Biochemist: The target is human Alsin (ALS2), with the sequence GYIASLHELATTERRFYSKLSDIKSQILRPLLSLENLGTTTTVQLLQEVASRFSKLCYLIGQHGASLSSFLHGVKEARSLVILKHSSLFLDSYTEYCTSITNFLVMGGFQLLAKPAIDFLNKNQELLQDLSEVNDENTQLMEILNTLFFLPIRRLHNYAKVLLKLATCFEVASPEYQKLQDSSSCYECLALHLGRK

The starting antibody Fv is VH: EVQLVESGAEVKKPGSSVKVSCKASGGTFTEYAISWVRQAPGQGPEWMGGIIPIYGSAKYAPKFQGRVTITADDFAGTVYMELSSLRSEDTAMYYCARESYWGDYFDYWGKGTTVTVSS VL: QSVLTQPPSVSAAPGQKVTISCSGSSSNIGNKWVNWYQQLPGTAPKLLIYDNKERPSGIPDRFSGSKSGTSATLGITGLQTGDEANYYCGTWDSSLSAGYVFGGGTKLTVL

Computed backbone of the complex, before any changes:
């Protein structure tokens, strides 16, 4: 029902935030503090990835923290931030995914300078754990790609949860329509970003 | 360019309350953490608490817990700070400041507003 | 009563170099990123250094930052009279009184 779906959203958002927060604090911030990361172009693209990642991480973290009031039945479903401010979330996901795609198309992590590659290799066990890649023989570059495309999976999850919430309302209701429309927006974006 | 503007200076008596507002111009505001920081004469800044307007939940420094209330009107793009049970030690410059998404630092500051508590 | 300790004042002549220290603990500087703020007379603080050593756009490279253990240092070379200001370190504190903490400030005088 409604509470069960909100609990699912809250629990999965907190778990996703924890993963993004660890990537930012343990990988991105230390990596970008290194000297001689690579060419000017490569560094600029990576800086854009980090900037967009940080905004997305911040939004997700605060969203997860805010959901407790909905779990206690204090607020109406239409006040959910992923509905009320859906354009902010959709734009933030789009900007991030565009930034990582641009970085990877231009050569990505393979074009980083030796100190950066050494840092990533030193942290390979952490990267594999965060990416949830099960095959211990997976190469560093595949681990990194898997890790930085995790947000597309989250968009699909938002779409699913919003449909579950919609089923708690009558089909003719304004609540049903808003939830269904928002779910479609998240799913459409996930499919678009996935085909890159 | 983002500019943060606090409401005008206040003179208050001990035991009363003050409510100060902060509004942004020239940029986005409602999805950022907006903090209140005060600075007594001759002292360093002191973080009081903050809020993200679109989420509406506030966090407070333990020293001010129970005396400060931070709220937001995300439609108006305005953040408010109310400090109750005022004492002479609350005489200070009060700033709003915007937290960066990247790190936990304040990248934009208002010009500040003075609150004077005297009998 | 600042959690972060700074010298109350420093001075040097124009063109010279000065350093400003900021001393904390394992609950703040020891495991968090340190930021520095400049406050010119009669103005609000302004971000000068973030993430221990990074300069925002518009801050000249004669301003530098570093961190070692539970201490941070702001360096200013090529001193100008316009650098006369109060300088504050700042960071998050993870102790039971968790929150953002600032140093008490260092007044820089350019003689």
């Amino acid at each position: 029902g409604y509470i069960a779906s909100l609990h699912e959203l809250a629990t999965t958002e907190r778990r996703f935030y924890s993963k993004l927060s660890d990537i930012k604090s343990q990988i991105l911030r230390p990596l970008l503090s290194l000297e001689n990361l690579g060419t000017t172009t490569t560094v600029q693209l990576l800086q854009e990835v980090a900037s967009r990642f940080s905004k997305l991480c911040y939004l997700i973290g605060q969203h997860g923290a805010s959901l407790s009031s909905f779990l206690h039945g204090v607020k109406e479903a239409r006040s959910l931030v992923i509905l009320k401010h859906s354009s902010l979330f959709l734009d933030s996901y789009t900007e991030y995914c565009t930034s990582i795609t641009n970085f990877l198309v231009m050569g990505g992590f393979q074009l980083l300078a030796k100190p950066a590659i050494d840092f990533l290799n030193k942290n390979q066990e952490l990267l594999q754990d965060l990416s949830e890649v099960n095959d211990e023989n997976t190469q560093l570059m595949e681990i990194l790609n898997t890790l930085f495309f995790l947000p597309i999976r989250r968009l699909h999850n938002y779409a699913k949860v919003l449909l579950k919430l919609a089923t708690c309302f009558e089909v003719a209701s304004p609540e049903y329509q808003k939830l269904q429309d928002s779910s479609s927006c998240y799913e459409c974006l996930a499919l678009h970003l996935g085909r890159k | 360019e983002v500019q943060l503007v606090e409401s005008g200076a206040e003179v208050k008596k001990p035991g009363s309350s003050v409510k100060v507002s902060c509004k942004a111009s020239g940029g986005t505001f409602t999805e950022y953490a907006i903090s209140w920081v005060r600075q007594a004469p001759g002292q360093g800044p002191e973080w009081m608490g903050g809020i993200i307007p679109i989420y509406g939940s506030a966090k407070y420094a333990p020293k001010f817990q129970g005396r400060v209330t931070i709220t937001a009107d995300d439609f108006a793009g305005t953040v408010y700070m109310e400090l109750s049970s005022l004492r002479s030690e609350d005489t200070a410059m009060y700033y709003c400041a915007r937290e960066s998404y990247w790190g936990d630092y304040f990248d934009y500051w208002g010009k500040g507003t003075t609150v004077t508590v005297s009998s | 009563q600042s959690v972060l300790t700074q010298p109350p004042s420093v001075s040097a002549a124009p063109g010279q170099k000065v350093t400003i220290s900021c001393s904390g603990s394992s609950s703040n500087i020891g495991n968090k990123w340190v930021n520095w703020y400049q406050q010119l007379p009669g103005t609000a603080p302004k971000l000068l250094i973030y993430d221990n050593k990074e300069r925002p756009s518009g801050i000249p490279d004669r301003f530098s930052g570093s961190k070692s253990g539970t201490s941070a240092t702001l360096g200013i070379t090529g001193l100008q009279t316009g650098d006369e200001a109060n300088y504050y370190c700042g960071t998050w504190d993870s102790s039971l009184s968790a929150g953002y903490v600032f140093g008490g400030g260092t007044k820089l005088t350019v003689l």

Structural biologist: All structures and outcomes here are computed rather than measured, with each effect judged by comparing predicted interfaces.

Biochemist: Numbering each chain sequentially, with H: and L: for the heavy and light chains and no prefix for Alsin, what does L:W33H do?

Structural biologist: L:W33, in CDR-L1, rests against R29. With histidine, predicted affinity is probably lower. The variant cannot be placed reliably on Alsin, so its contacts offer no explanation. The starting design remains the parent sequence, on which the next step builds.

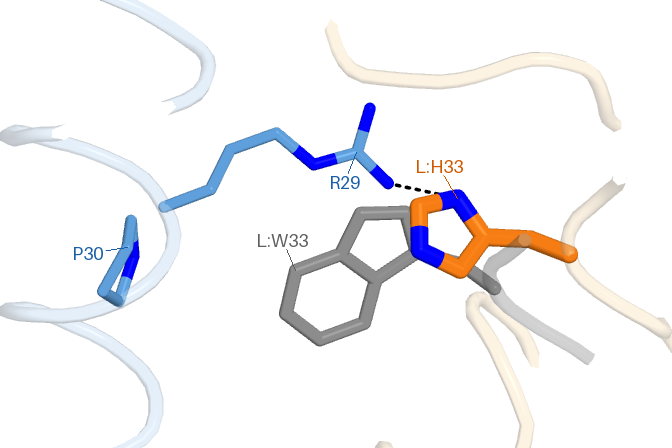
L:W33H near R29 and P30, with the old side chain in gray, the new one in orange and Alsin residues in blue. In every panel, a dashed line is a polar contact in that particular model; the text counts only contacts that most of the models share.

Biochemist: What about L:W33Q, replacing the same ring beside R29?

Structural biologist: It ranks about the same, and the parent sequence stays. Glutamine only grazes R29, but H:W102 gains a backbone hydrogen bond to that arginine, H:E31 meets K55 and H:I54 meets L88. These additions may offset the lost packing.

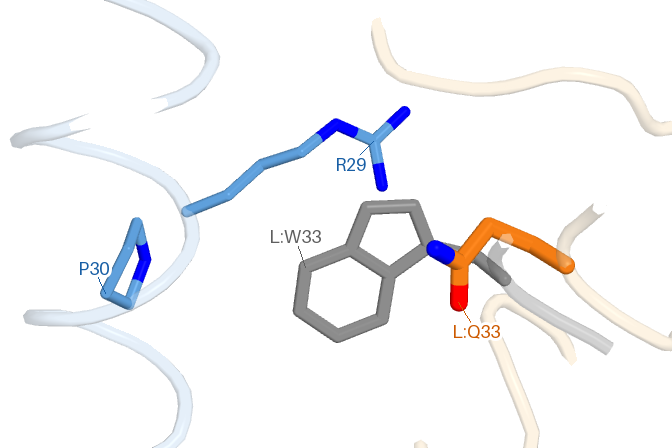
L:W33Q beside Alsin's R29 and P30.

Biochemist: And if L:W33Y replaces the tryptophan on R29?

Structural biologist: Predicted affinity is higher, making this the parent sequence. Tyrosine still lies against R29, and H:E31 picks up packing with K55. An electron-rich aromatic face suits arginine's flat, positively charged end. Tryptophan offers one too, so tyrosine may simply fit the space better.

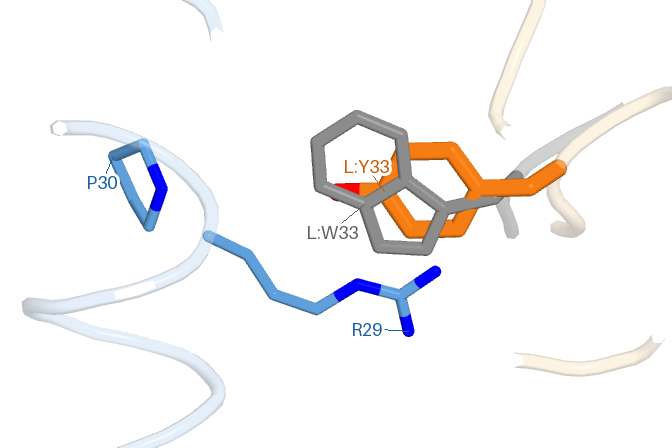
L:W33Y with Alsin's R29 and P30.

Biochemist: How does H:I54E fare?

Structural biologist: H:I54, in CDR-H2, touches H85 and L88 in the parent sequence. The variant ranks far lower, so isoleucine stays. No dependable binding arrangement emerges. A likely reason is that glutamate removes nonpolar packing and puts a charge beside a leucine, where shedding water would be costly.

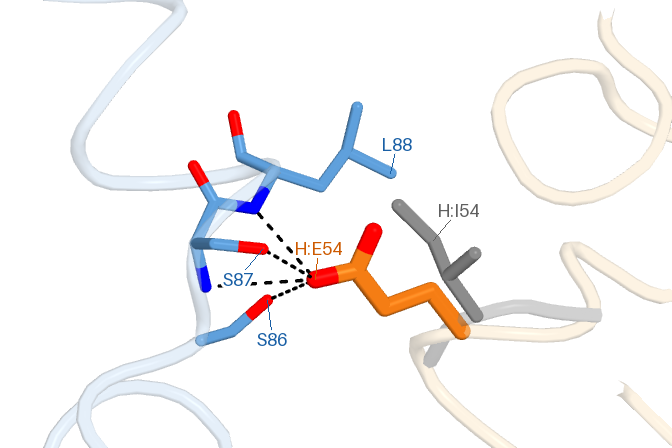
H:I54E near Alsin's S86, S87 and L88, with the old binder laid onto the new pose.

Biochemist: What happens with H:T30D?

Structural biologist: H:T30 sits in CDR-H1 and makes no consistent contact with Alsin. Predicted affinity is much lower with aspartate, and the substitution is dropped. The modelled complex is too uncertain to show why. Another negative charge next to H:E31 might be unfavorable, but that is conjecture.

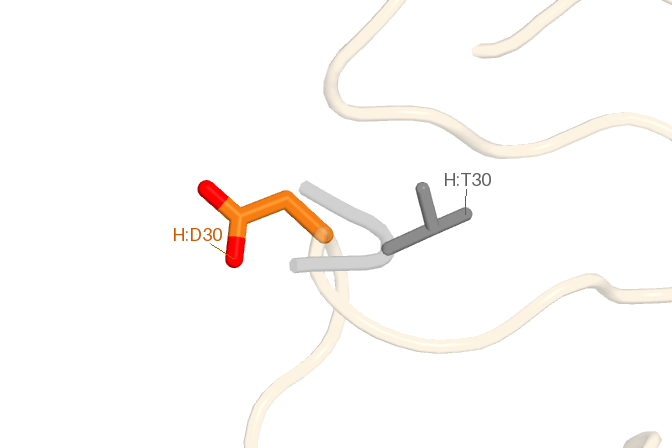
H:T30D, with no Alsin residue close enough to be drawn.

Biochemist: Back in CDR-L1, what does L:Y33E do?

Structural biologist: It replaces the tyrosine lying on R29. This step ranks far lower, leaving the parent sequence unchanged. One might expect a salt bridge to the arginine, but the prediction settles on no clear placement. Since similarly sized glutamine is tolerated here, I suspect the charge, perhaps because L:D51 already pairs with R29 and would repel a second carboxylate.

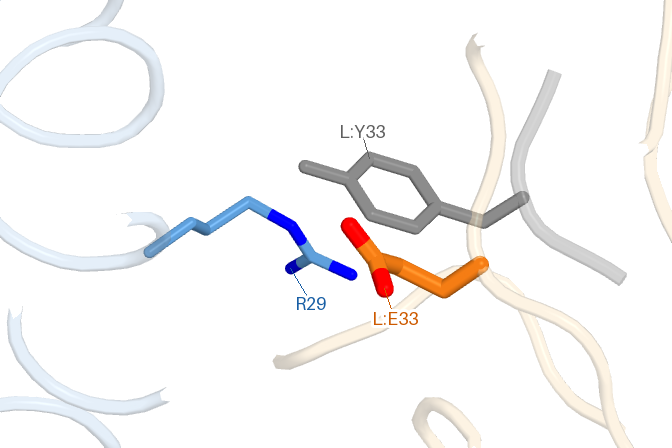
L:Y33E alongside Alsin's R29.

Biochemist: How about exchanging one aromatic for another with H:W102Y?

Structural biologist: H:W102, in CDR-H3, makes a backbone hydrogen bond to K24 and nestles among L28, R29, L32 and A50. Tyrosine gives much lower predicted affinity, so tryptophan is kept. The new contacts cannot be assigned with confidence. A smaller ring with a polar tip probably covers this largely nonpolar helical patch less well.

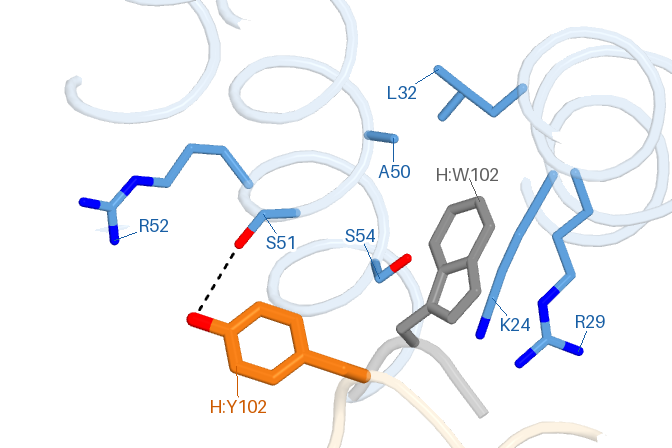
H:W102Y among Alsin's K24, R29, L32, A50, S51, R52 and S54.

Biochemist: What comes of H:T30R, at the threonine that has no regular partner?

Structural biologist: It ranks higher and is carried forward. H:R30 hydrogen-bonds to H85 and lies along L88. Elsewhere, framework residue H:F75 meets H85, and hydrogen bonds form from H:E99 to Y58 and from H:Y101 to S51. Meanwhile, H:W102 loses L28 and L32, and L:K53 loses its hydrogen bond to the S33 backbone. Arginine plausibly spans a gap that threonine and aspartate cannot, offering both a hydrocarbon stem and a hydrogen-bonding tip.

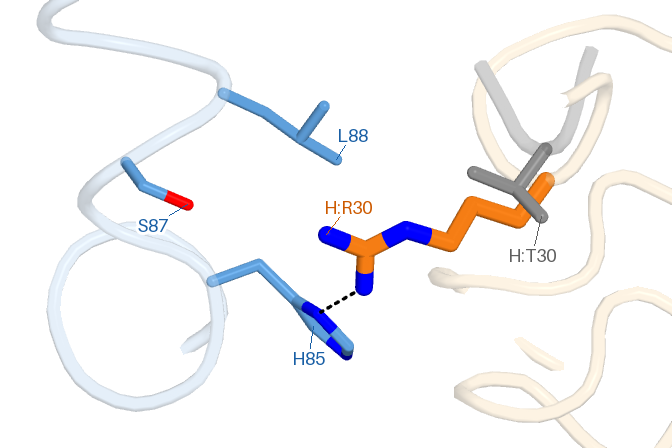
H:T30R near Alsin's H85, S87 and L88.

Biochemist: What is the effect of H:Y101L?

Structural biologist: This CDR-H3 tyrosine lies across S51, S54, K55 and Y58, with a hydrogen bond to S51 and a backbone hydrogen bond to K24. Predicted affinity is far lower with leucine, which is not kept. There is no trustworthy pose to inspect, but leucine presumably lacks the broad, flat surface needed along this stretch of helix.

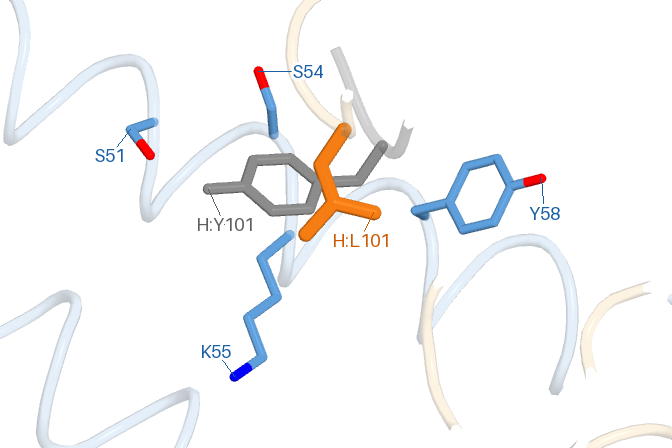
H:Y101L with Alsin's S51, S54, K55 and Y58.

Biochemist: And H:Y101I, starting from those same tyrosine contacts?

Structural biologist: That also ranks far lower, so H:Y101 stays. Again the antibody's placement is uncertain. Together, the two aliphatic substitutions suggest that hydrophobicity alone is insufficient, although neither separates the value of the ring from that of its hydroxyl.

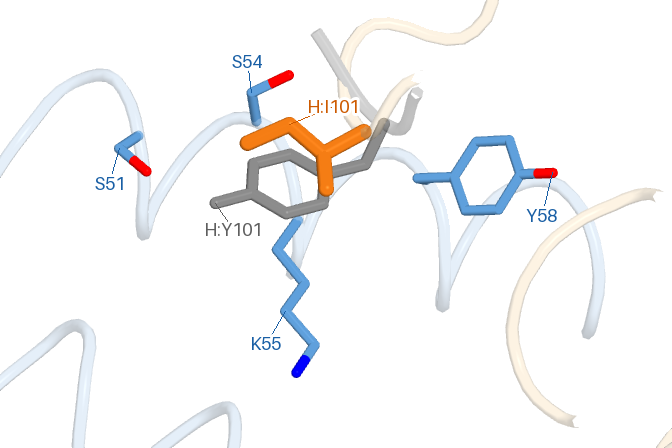
H:Y101I beside Alsin's S51, S54, K55 and Y58.

Biochemist: What does the combination H:Y55F/L:E54R do?

Structural biologist: H:Y55, in CDR-H2, hydrogen-bonds to the backbone of L59 and H63 and touches Q62, H63, S66 and V81. L:E54, in CDR-L2, has no lasting contact. Predicted affinity is higher, and both substitutions enter the parent sequence.

H:F55 keeps its packing with Q62, H63 and V81, while L:R54 just brushes L32 and S33. H:I52 gains contact with Y58, and H:W102 recovers L28 and L32. Hydrogen bonds to Y58 from H:E99 and the H:A33 backbone disappear, as does the one from H:Y101 to S51. Better nonpolar packing may outweigh the lost polar contacts, but neither substitution can be credited alone.

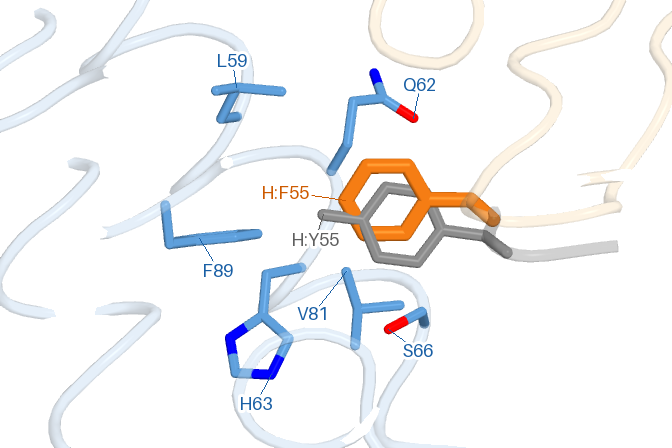
H:Y55F among Alsin's L59, Q62, H63, S66, V81 and F89.

Biochemist: What if H:F55L then replaces the ring against Q62, H63 and V81?

Structural biologist: The design ranks much lower, and phenylalanine is retained. Leucine reaches Q62 and V81 but misses H63. H:R30 and H:D74 lose their hydrogen bonds to H85, and H:D74 loses its salt bridge with K84. Backbone hydrogen bonds appear from H:A33 to Y58 and from H:I54 to H85, and L:R54 settles against S33, evidently without compensating. The ring may help position the neighboring heavy-chain loops.

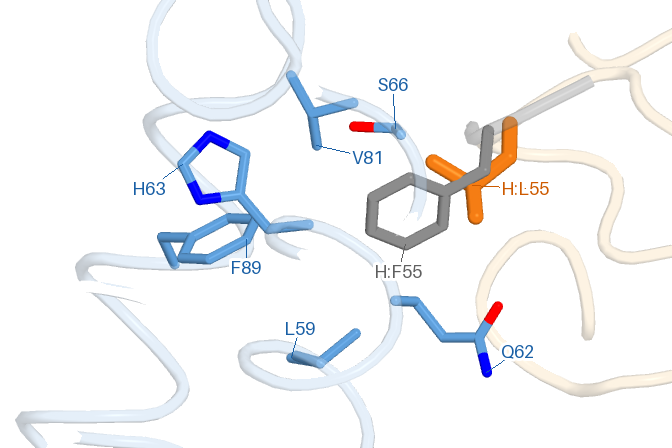
H:F55L with Alsin's L59, Q62, H63, S66, V81 and F89.

Biochemist: How does H:W102F/H:G103E compare?

Structural biologist: In CDR-H3, H:W102 now contacts K24, L28, R29, L32 and A50, with its backbone hydrogen bond to K24, while H:G103 only skims R29. The pair has far lower predicted affinity, and neither substitution is adopted.

H:F102 sits against A50, S51 and S54 and makes a backbone hydrogen bond to R29, while H:E103 forms a salt bridge with K24. H:Y101 loses its backbone hydrogen bond to K24, and H:I52 leaves Y58, although H:E31 gains L59, H:F55 gains S66 and the H:A33 backbone bonds to Y58. Uncovering the leucines could explain the result, in line with H:W102Y, but losing glycine's flexibility may also matter.

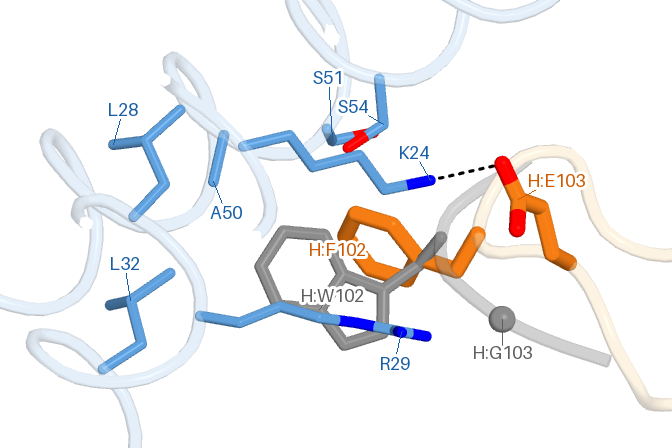
H:W102F/H:G103E near Alsin's K24, L28, R29, L32, A50, S51 and S54.

Biochemist: What about L:Y33W, returning to tryptophan where tyrosine touches R29?

Structural biologist: It ranks slightly lower, so tyrosine stays. Tryptophan also rests on R29, and L:K53 gains a hydrogen bond to the S33 backbone and a salt bridge with E35. Those contacts do not explain the small decline, but its direction agrees with the earlier comparison of these rings.

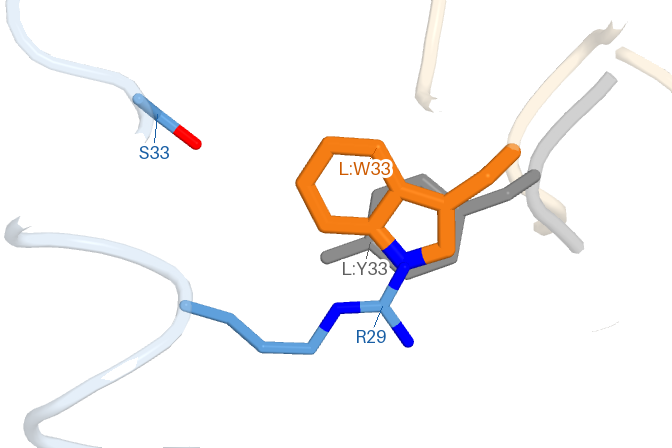
L:Y33W beside Alsin's R29 and S33.

Biochemist: Which design ranks highest overall?

Structural biologist: The one carrying H:T30R/H:Y55F/L:W33Y/L:E54R. Its predicted affinity is far higher than the starting design's, and its interface is modelled with confidence. Its sequence is VH: EVQLVESGAEVKKPGSSVKVSCKASGGTFREYAISWVRQAPGQGPEWMGGIIPIFGSAKYAPKFQGRVTITADDFAGTVYMELSSLRSEDTAMYYCARESYWGDYFDYWGKGTTVTVSS VL: QSVLTQPPSVSAAPGQKVTISCSGSSSNIGNKYVNWYQQLPGTAPKLLIYDNKRRPSGIPDRFSGSKSGTSATLGITGLQTGDEANYYCGTWDSSLSAGYVFGGGTKLTVL

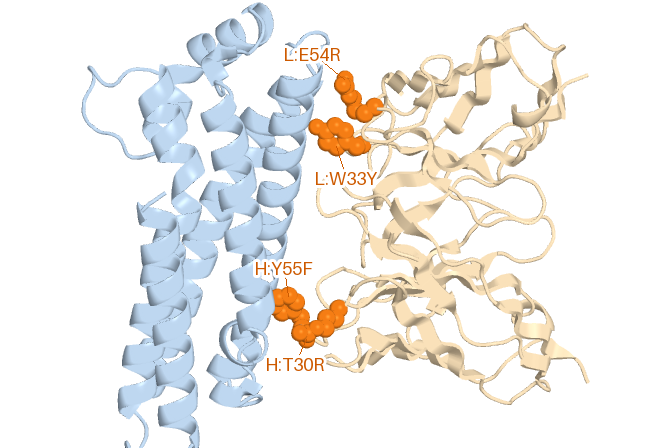
The whole final complex, with Alsin in pale blue, the antibody in pale orange and side chains that differ from the start as orange spheres.

Biochemist: So what does this target want from a binder?

Structural biologist: The predictions favor aromatic side chains spread across Alsin's helices: H:W102 over K24, L28, R29, L32 and A50, H:Y101 along S54, K55 and Y58, and H:F55 against Q62, H63 and V81. The preference for H:F55 over tyrosine is seen only together with L:R54. At R29, they favor L:Y33, accompanied by the salt bridge from L:D51.

Around H85 and L88, they favor nonpolar H:I54 and the long, hydrogen-bonding H:R30. Salt bridges from H:E31 to K55 and from H:D74 to K84, plus packing by H:I52 and H:F75, complete the modelled interface, though no step tests them directly.

The predictions argue against shrinking H:W102, replacing the rings of H:Y101 or H:F55 with aliphatic side chains, and placing acidic residues at H:30, H:54 or L:33, even though this face of Alsin carries several positive charges.